Q: What is the target, and where does the binder sit?

A: It is a HesB family protein from Clostridiaceae, possibly a single domain of it. The site combines a hydrophobic patch, formed by a helix and several strands, with loops that carry acidic side chains and exposed backbone.

Q: Here is the target: METTKKEVLTLSEGAYNEFKSFLASNNVTDSNIRISLAGYACSGPRFGLMVDAPGAEDLVATVNDINFIVEKNLYEEFEGFQILSSEENFGQGMVLRPNKVDDSAGGCSSCSGC

And here is the starting 70-residue minibinder: SLRRILLVLVNFKGKWVLFFIEYEDTDSEYATAEGATKVDNEYYDFNFYLRKNKKGKYVVVGVDVFRIPQ

The predicted pose of the binder on its target:
Amino acid sequence: METTKKEVLTLSEGAYNEFKSFLASNNVTDSNIRISLAGYACSGPRFGLMVDAPGAEDLVATVNDINFIVEKNLYEEFEGFQILSSEENFGQGMVLRPNKVDDSAGGCSSCSGC
Amino acid sequence: SLRRILLVLVNFKGKWVLFFIEYEDTDSEYATAEGATKVDNEYYDFNFYLRKNKKGKYVVVGVDVFRIPQ
């Protein structure tokens, strides 16, 4: 009995609409958006987005007209990603977060040893 | 809480880079936020300087960029 695989990227219709509106308002017509690990902070890993093209080591998750690109190794480490709308994030703005949260990476109660 | 997220788009080294920057929304005219990106296998930290515009909304008015040695 196989377990259900986690999706590479999940986002609601509202999150997609908000993200697409942001791209449109900035005249970004590219459809290929890469998610990458950009480093670590006291609160854990930091992720970024950029316009890029997919390569052999990438997984691609297509949502309507946007191709989200995640390197295979990154997917294996974080088990996919979520983009939340501002509404889903309590009106505080859109957020990108990993599906898997490692306590050792982000479990610093006083941020000592970051 | 008082923290908010602003999406910022920067053309950096010929690539469009998107940041989800978190800042504290206060009565202060100025705020700061941090971003990070990886371009051409090199890591960069960004410091964003924010100022309230005439409509009372924070906008980016300055950026400092630091390459992080690997």

How do they meet?

A: The binder's first strand runs beside target Gly91 to Val95, and its second pairs with target Leu49 and Val51. Its third and fourth strands reach target Ala38 and Arg46. All structures and effects here come from computation, not experiment. Each candidate is compared with the template, the best design so far.

Q: Is V17F+T37I predicted to be better, worse or a tie?

A: Worse. Binder Phe17 meets target Met50 just as valine does. Ile37 gives up threonine's faint contact with target Ala38, and binder Tyr43 loses that residue too. The added hydrophobic bulk finds no new partner.

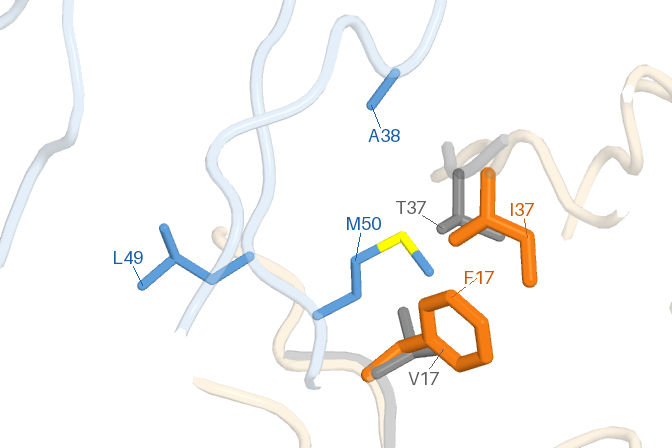
V17F+T37I near target Ala38, Leu49 and Met50, with old side chains gray, new ones orange and target residues blue. In every panel, a dashed line is a polar contact in that particular model; some don't hold up in repeat predictions, and the text doesn't count them.

Q: Consider R4K+A36V+D45L. Does it raise, lower or preserve predicted binding?

A: It lowers it sharply. Binder Lys4 rests against target Gln92 but lacks arginine's hydrogen bond to the Gly91 backbone. Val36 keeps alanine's contact with target Ala38, and position 45 has no steady partner either way. These modest changes do not explain so large a drop.

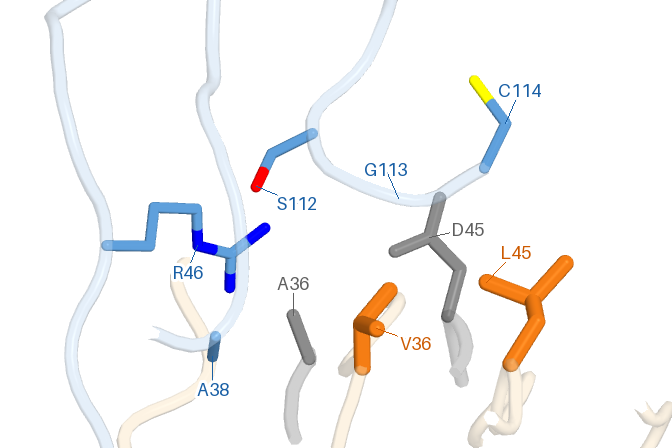
A36V+D45L with target Ala38 and Arg46.

Q: Does A36K+Y43W retain, exceed or fall short of the template's modelled binding?

A: It falls short. Binder Trp43 adds target Leu37 to tyrosine's contact with Ala38. However, Lys36 only grazes target Ala38 and Gly39, where alanine sits snugly against Ala38. A long, charged chain may fit this spot poorly.

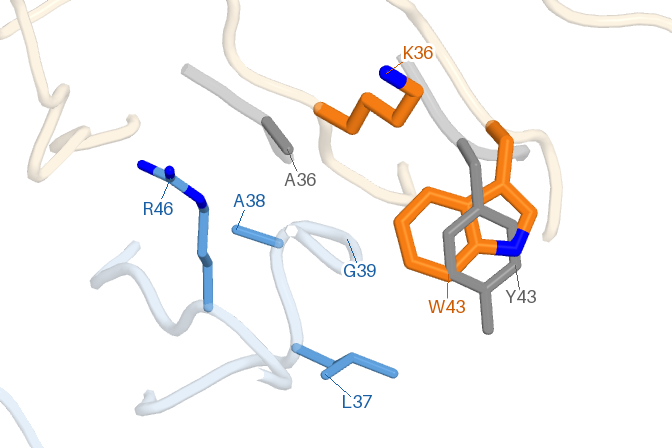
A36K+Y43W beside target Leu37, Ala38, Gly39 and Arg46.

Q: Is S1K+R4T tolerated without loss of predicted affinity?

A: No, some is lost. Binder position 1 stays clear of the target, while Thr4 drops the hydrogen bond to target Gly91 and only brushes Gln92. Threonine may be too short to engage this loop.

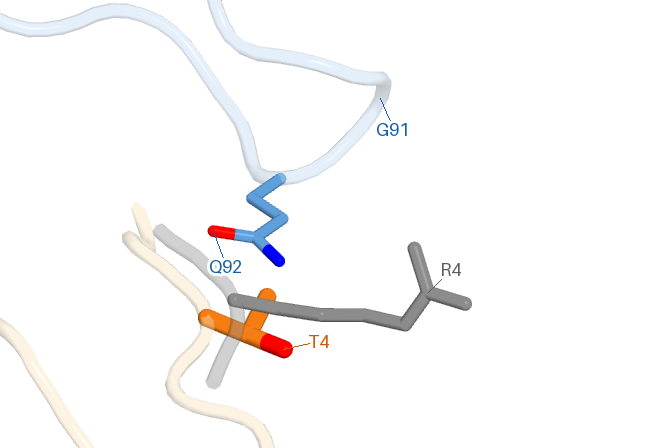
R4T beside target Gly91 and Gln92.

Q: How does the prediction class L9V+W16K: better, worse or tie?

A: Better, and it becomes the template. Binder Lys16 keeps tryptophan's backbone pairing and contact with target Val51 and adds a salt bridge to Asp30. Val9 touches target Phe22 as well as leucine's partners, Asn26 and Val28. The new charge pair is a plausible benefit, though either swap could contribute.

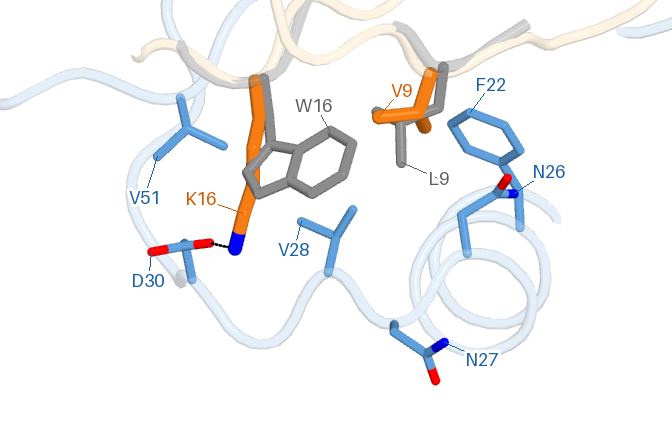
L9V+W16K among target Phe22, Asn26, Val28, Asp30 and Val51.

Q: Take K15R+T37S. Does computed binding rise, fall or hold?

A: It rises, and both swaps carry forward. Like lysine, binder Arg15 lies against target Met50 and forms a salt bridge with Asp52. Ser37 skims target Ala38 as threonine does, and binder Lys16 gains target Val28. Arginine's broad charged group may suit the aspartate, but the contacts say little about the gain.

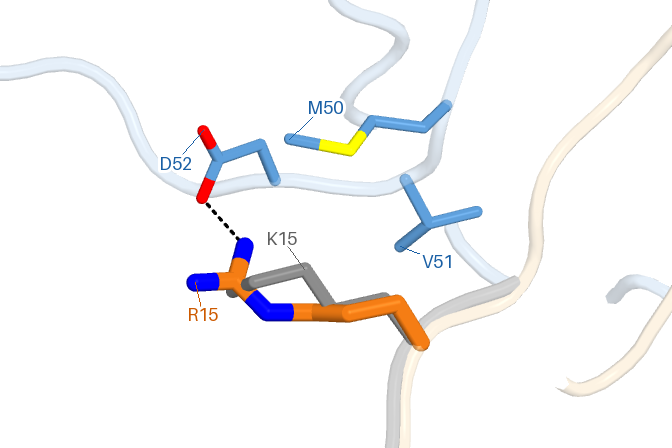
K15R with target Met50, Val51 and Asp52.

Q: Is L7I+R15F expected to match, exceed or fall short of the template?

A: It falls far short. Binder Ile7 keeps target Phe22 but loses Met94, perhaps because branching close to the backbone limits its reach. Phe15 keeps target Met50 but cannot form the Asp52 salt bridge. Binder Lys16 and Phe20 also slip from target Val28 and Leu96, respectively.

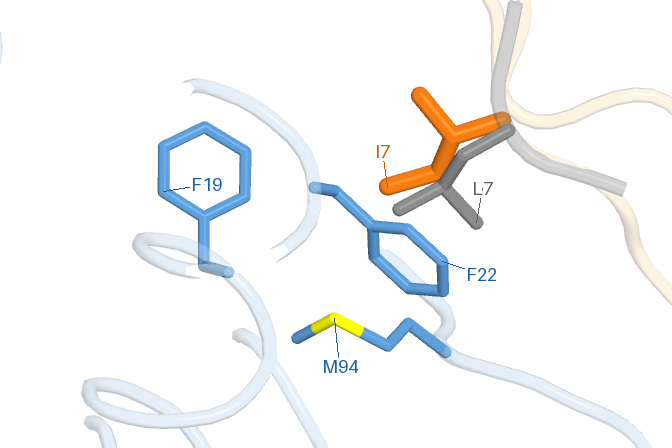
L7I near target Phe19, Phe22 and Met94.

Q: Is V17L+D64E tolerated in the predictions?

A: Yes, with predicted affinity about unchanged, so the template stays. Leucine at binder position 17 takes over valine's contact with target Met50, and neither acid at position 64 engages the target. Both swaps conserve the local chemistry.

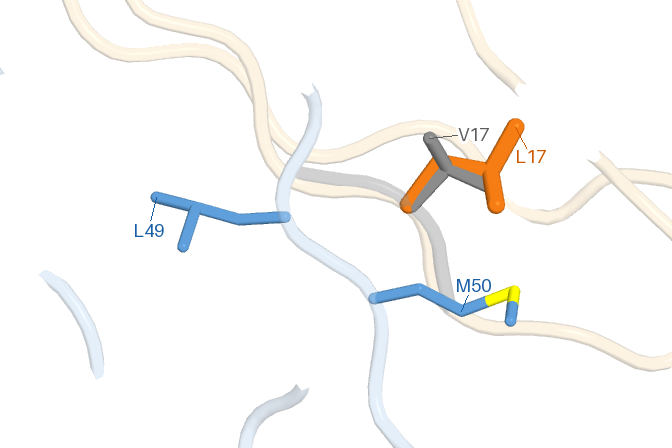
V17L beside target Leu49 and Met50.

Q: Better, worse or tie: what is the prediction for V9N+A36P?

A: Much worse. Binder Asn9 keeps target Asn26 but loses Phe22 and Val28, as might be expected of a polar amide facing hydrophobic groups. Pro36 retains alanine's contacts with target Ala38 and Arg46, yet proline lacks a backbone NH and may strain the strand.

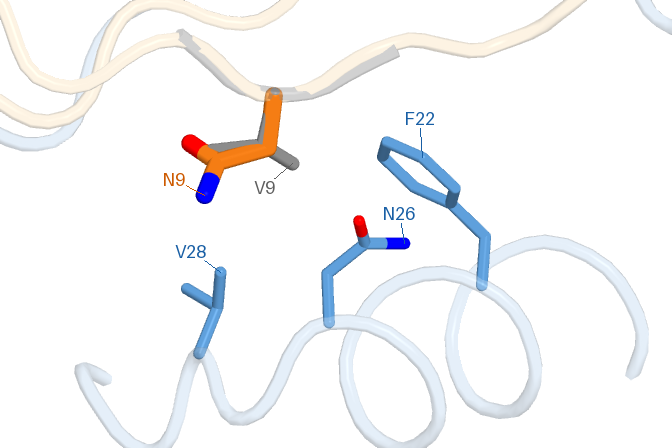
V9N with target Phe22, Asn26 and Val28.

Q: Consider I5T+R15Y+K16H. Does it raise, lower or preserve modelled binding?

A: It roughly preserves it, and the template stays. Binder Tyr15 and His16 give up the salt bridges to target Asp52 and Asp30 while holding Met50 and Val51. Thr5 keeps the backbone pairing with target Gln92 and trades isoleucine's nonpolar contact with Met94 for a hydrogen bond to its backbone. That bond may offset the losses.

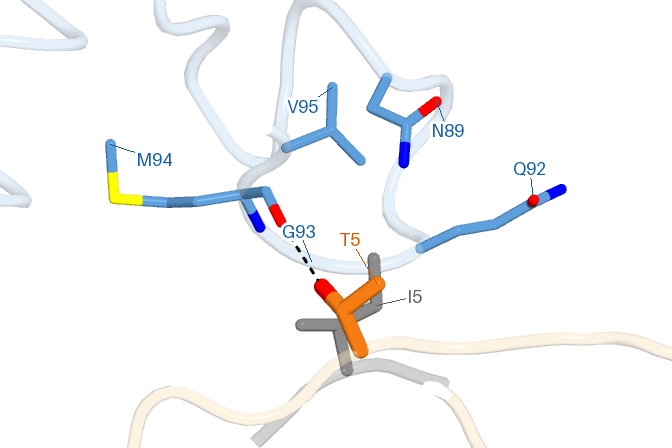
I5T beside target Gln92, Gly93, Met94 and Val95.

Q: Does I5D+K16R retain, exceed or fall short of the template's predicted binding?

A: It falls short by a wide margin. Binder Arg16 keeps lysine's contacts and adds a hydrogen bond to the backbone of target Asn27. Asp5, however, loses the pairing with target Gln92 and hardly reaches Gly93 and Met94. It is the likelier cause, since aspartate forms strands poorly and its charge is costly to bury.

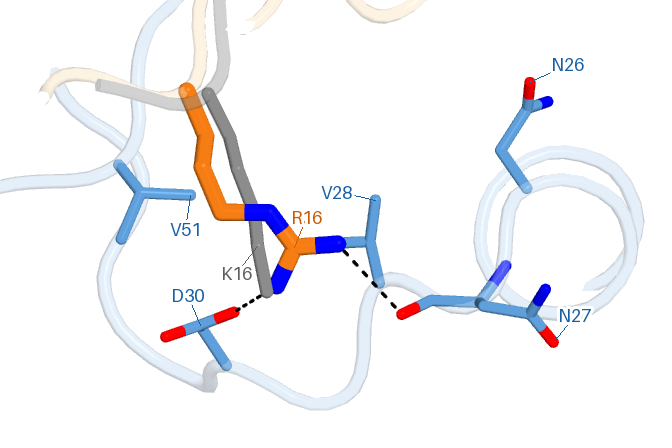
K16R among target Asn27, Val28, Asp30 and Val51.

Q: Is I5T+V9L+V17L tolerated without loss of computed affinity?

A: Yes, and predicted affinity even improves, making this the template. Binder Thr5 keeps the pairing with target Gln92 and adds hydrogen bonds to the backbone of Gln92, Gly93 and Met94. Leu9, the starting residue restored, and Leu17 keep the partners of the valines they replace. Binder Leu7 shifts from target Met94 to Phe19. Threonine's hydroxyl seems well suited to the loop, though its effect is not isolated.

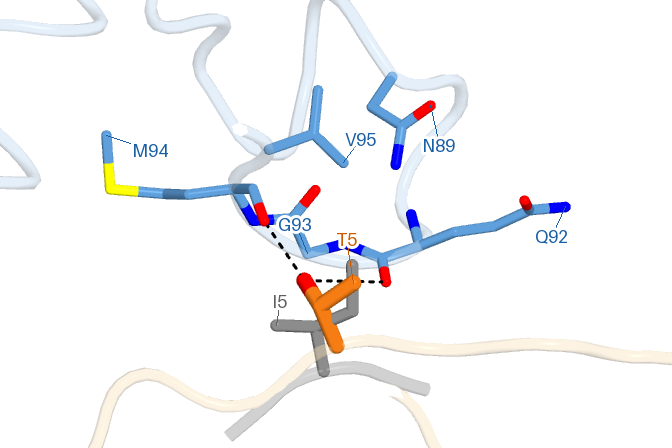
I5T against target Gln92, Gly93 and Met94.

Q: Does R3H+K16A+K38S come out better, worse or tied in the predictions?

A: Far worse. Binder Ala16 stays paired with target Val51 but loses the Asp30 salt bridge, while positions 3 and 38 remain marginal contacts. Binder Leu9 loses target Val28, and Arg15 loses Met50. The earlier tie with His16 also lacks that bridge, so lost bulk or the other swaps may matter too.

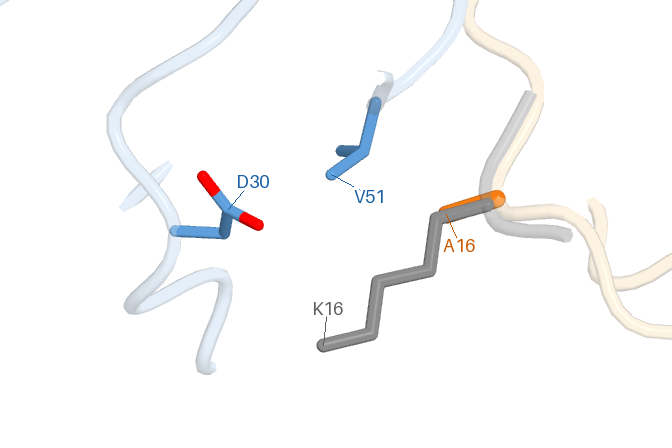
K16A with target Asp30 and Val51.

Q: Take R4S+F20D. Is binding expected to rise, fall or hold?

A: To fall steeply. In the template, binder Phe20 nestles among target Phe19, Leu49, Ile83, Met94, Val95 and Leu96. Aspartate only skims Met94 to Leu96 and brings a charge into a hydrophobic pocket, which is probably the main cost. Ser4 also loses the hydrogen bond to target Gly91.

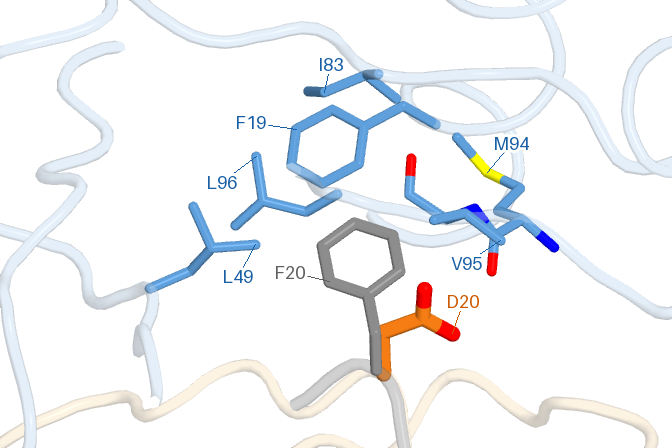
F20D among target Phe19, Leu49, Ile83, Met94, Val95 and Leu96.

Q: Does R4K+L7M match, exceed or fall short of the template's computed binding?

A: It about matches it, and the template stays. Binder Lys4 keeps target Gln92 without the Gly91 hydrogen bond, so that bond appears dispensable here. Met7 holds target Phe22 and exchanges Phe19 for Met94. A flexible hydrophobic chain seems able to stand in for leucine.

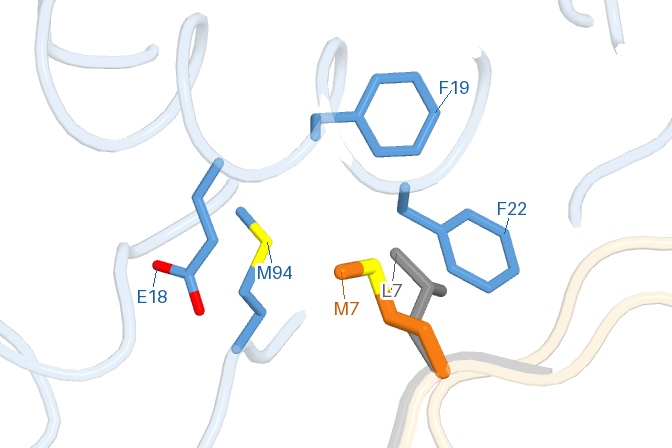
L7M near target Phe19, Phe22 and Met94.

Q: Is L17W+K38M tolerated without loss of modelled affinity?

A: No, the predicted loss is large. Binder Trp17 still meets only target Met50, and Met38 keeps just a trace of lysine's already light contacts. Binder Gly35 and Ala36 lose target Arg46, and Phe20 loses Phe19. The large ring may push the binder out of position.

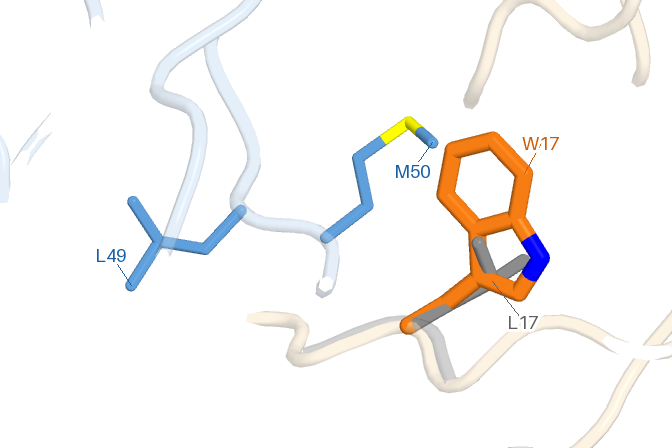
L17W beside target Leu49 and Met50.

Q: Is L2Q+A36Q predicted better, worse or tied?

A: Worse. Binder position 2 grazes target Gln92 either way. Gln36 keeps target Ala38 but loses Arg46, which also loses its hydrogen bond from the binder's Gly35 backbone and its salt bridge with binder Asp45. A side chain larger than alanine may crowd this network.

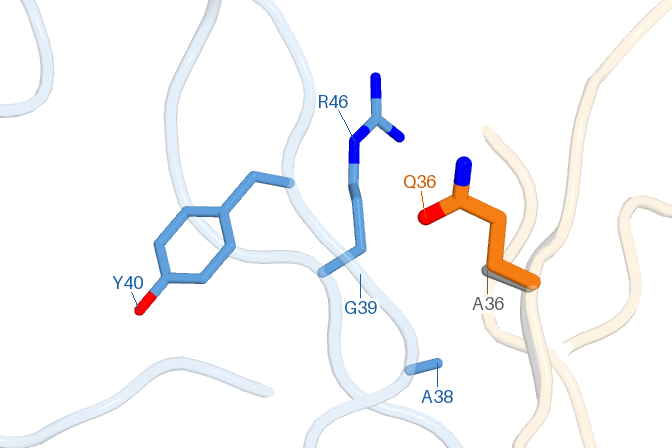
A36Q near target Ala38, Gly39, Tyr40 and Arg46.

Q: Consider T5F+L17H. Does it raise, lower or preserve predicted binding?

A: It lowers it. Binder Phe5 keeps the pairing with target Gln92 and rests on Gln92, Gly93 and Val95, but lacks threonine's additional hydrogen bonds to the loop. His17 meets target Met50 as leucine does, though a polar ring may suit methionine less well.

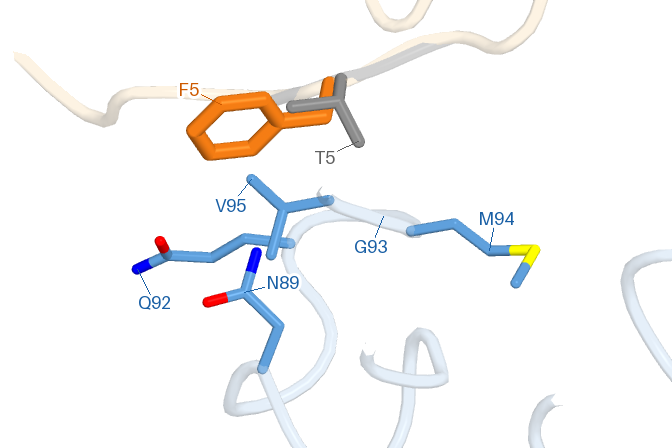
T5F with target Gln92, Gly93, Met94 and Val95.

Q: Which design is best overall?

A: The template reached with I5T+V9L+V17L: SLRRTLLVLVNFKGRKLLFFIEYEDTDSEYATAEGASKVDNEYYDFNFYLRKNKKGKYVVVGVDVFRIPQ

It differs from the start by I5T+K15R+W16K+V17L+T37S. It is predicted to bind far better than the start, and its interface is modelled with confidence.

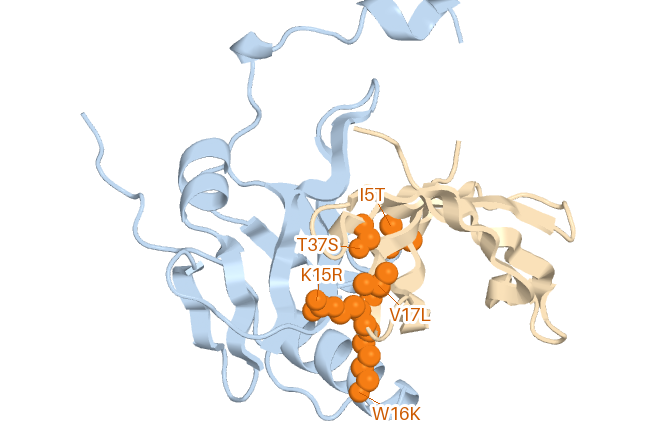
The final complex, with the target pale blue, the binder pale orange and the side chains that differ from the start as orange spheres.

Q: What does this target want from a binder?

A: The predictions favor a hydrophobic center held by backbone pairing, although the swaps come in groups and individual roles are inferred. Binder Phe20 fills the pocket around target Leu49 and Met94. Leu18, never varied, pairs with target Leu49 and meets Phe19 and Phe22. Leucine or methionine suits binder position 7, and leucine or valine suits positions 9 and 17.

At the edges, they favor threonine at binder position 5 for the backbone of target Gln92 to Met94, and a long basic residue at 4. Binder Arg15 and Lys16 complement target Asp52 and Asp30, though a candidate without those bridges can still tie. Small Ala36 leaves room for binder Glu34, Gly35 and Asp45 to engage target Arg46.

The predictions argue against aspartate at binder positions 5 and 20, asparagine at 9, aromatic rings at 17, short side chains at 4 and 16, and any of the larger residues tried at 36.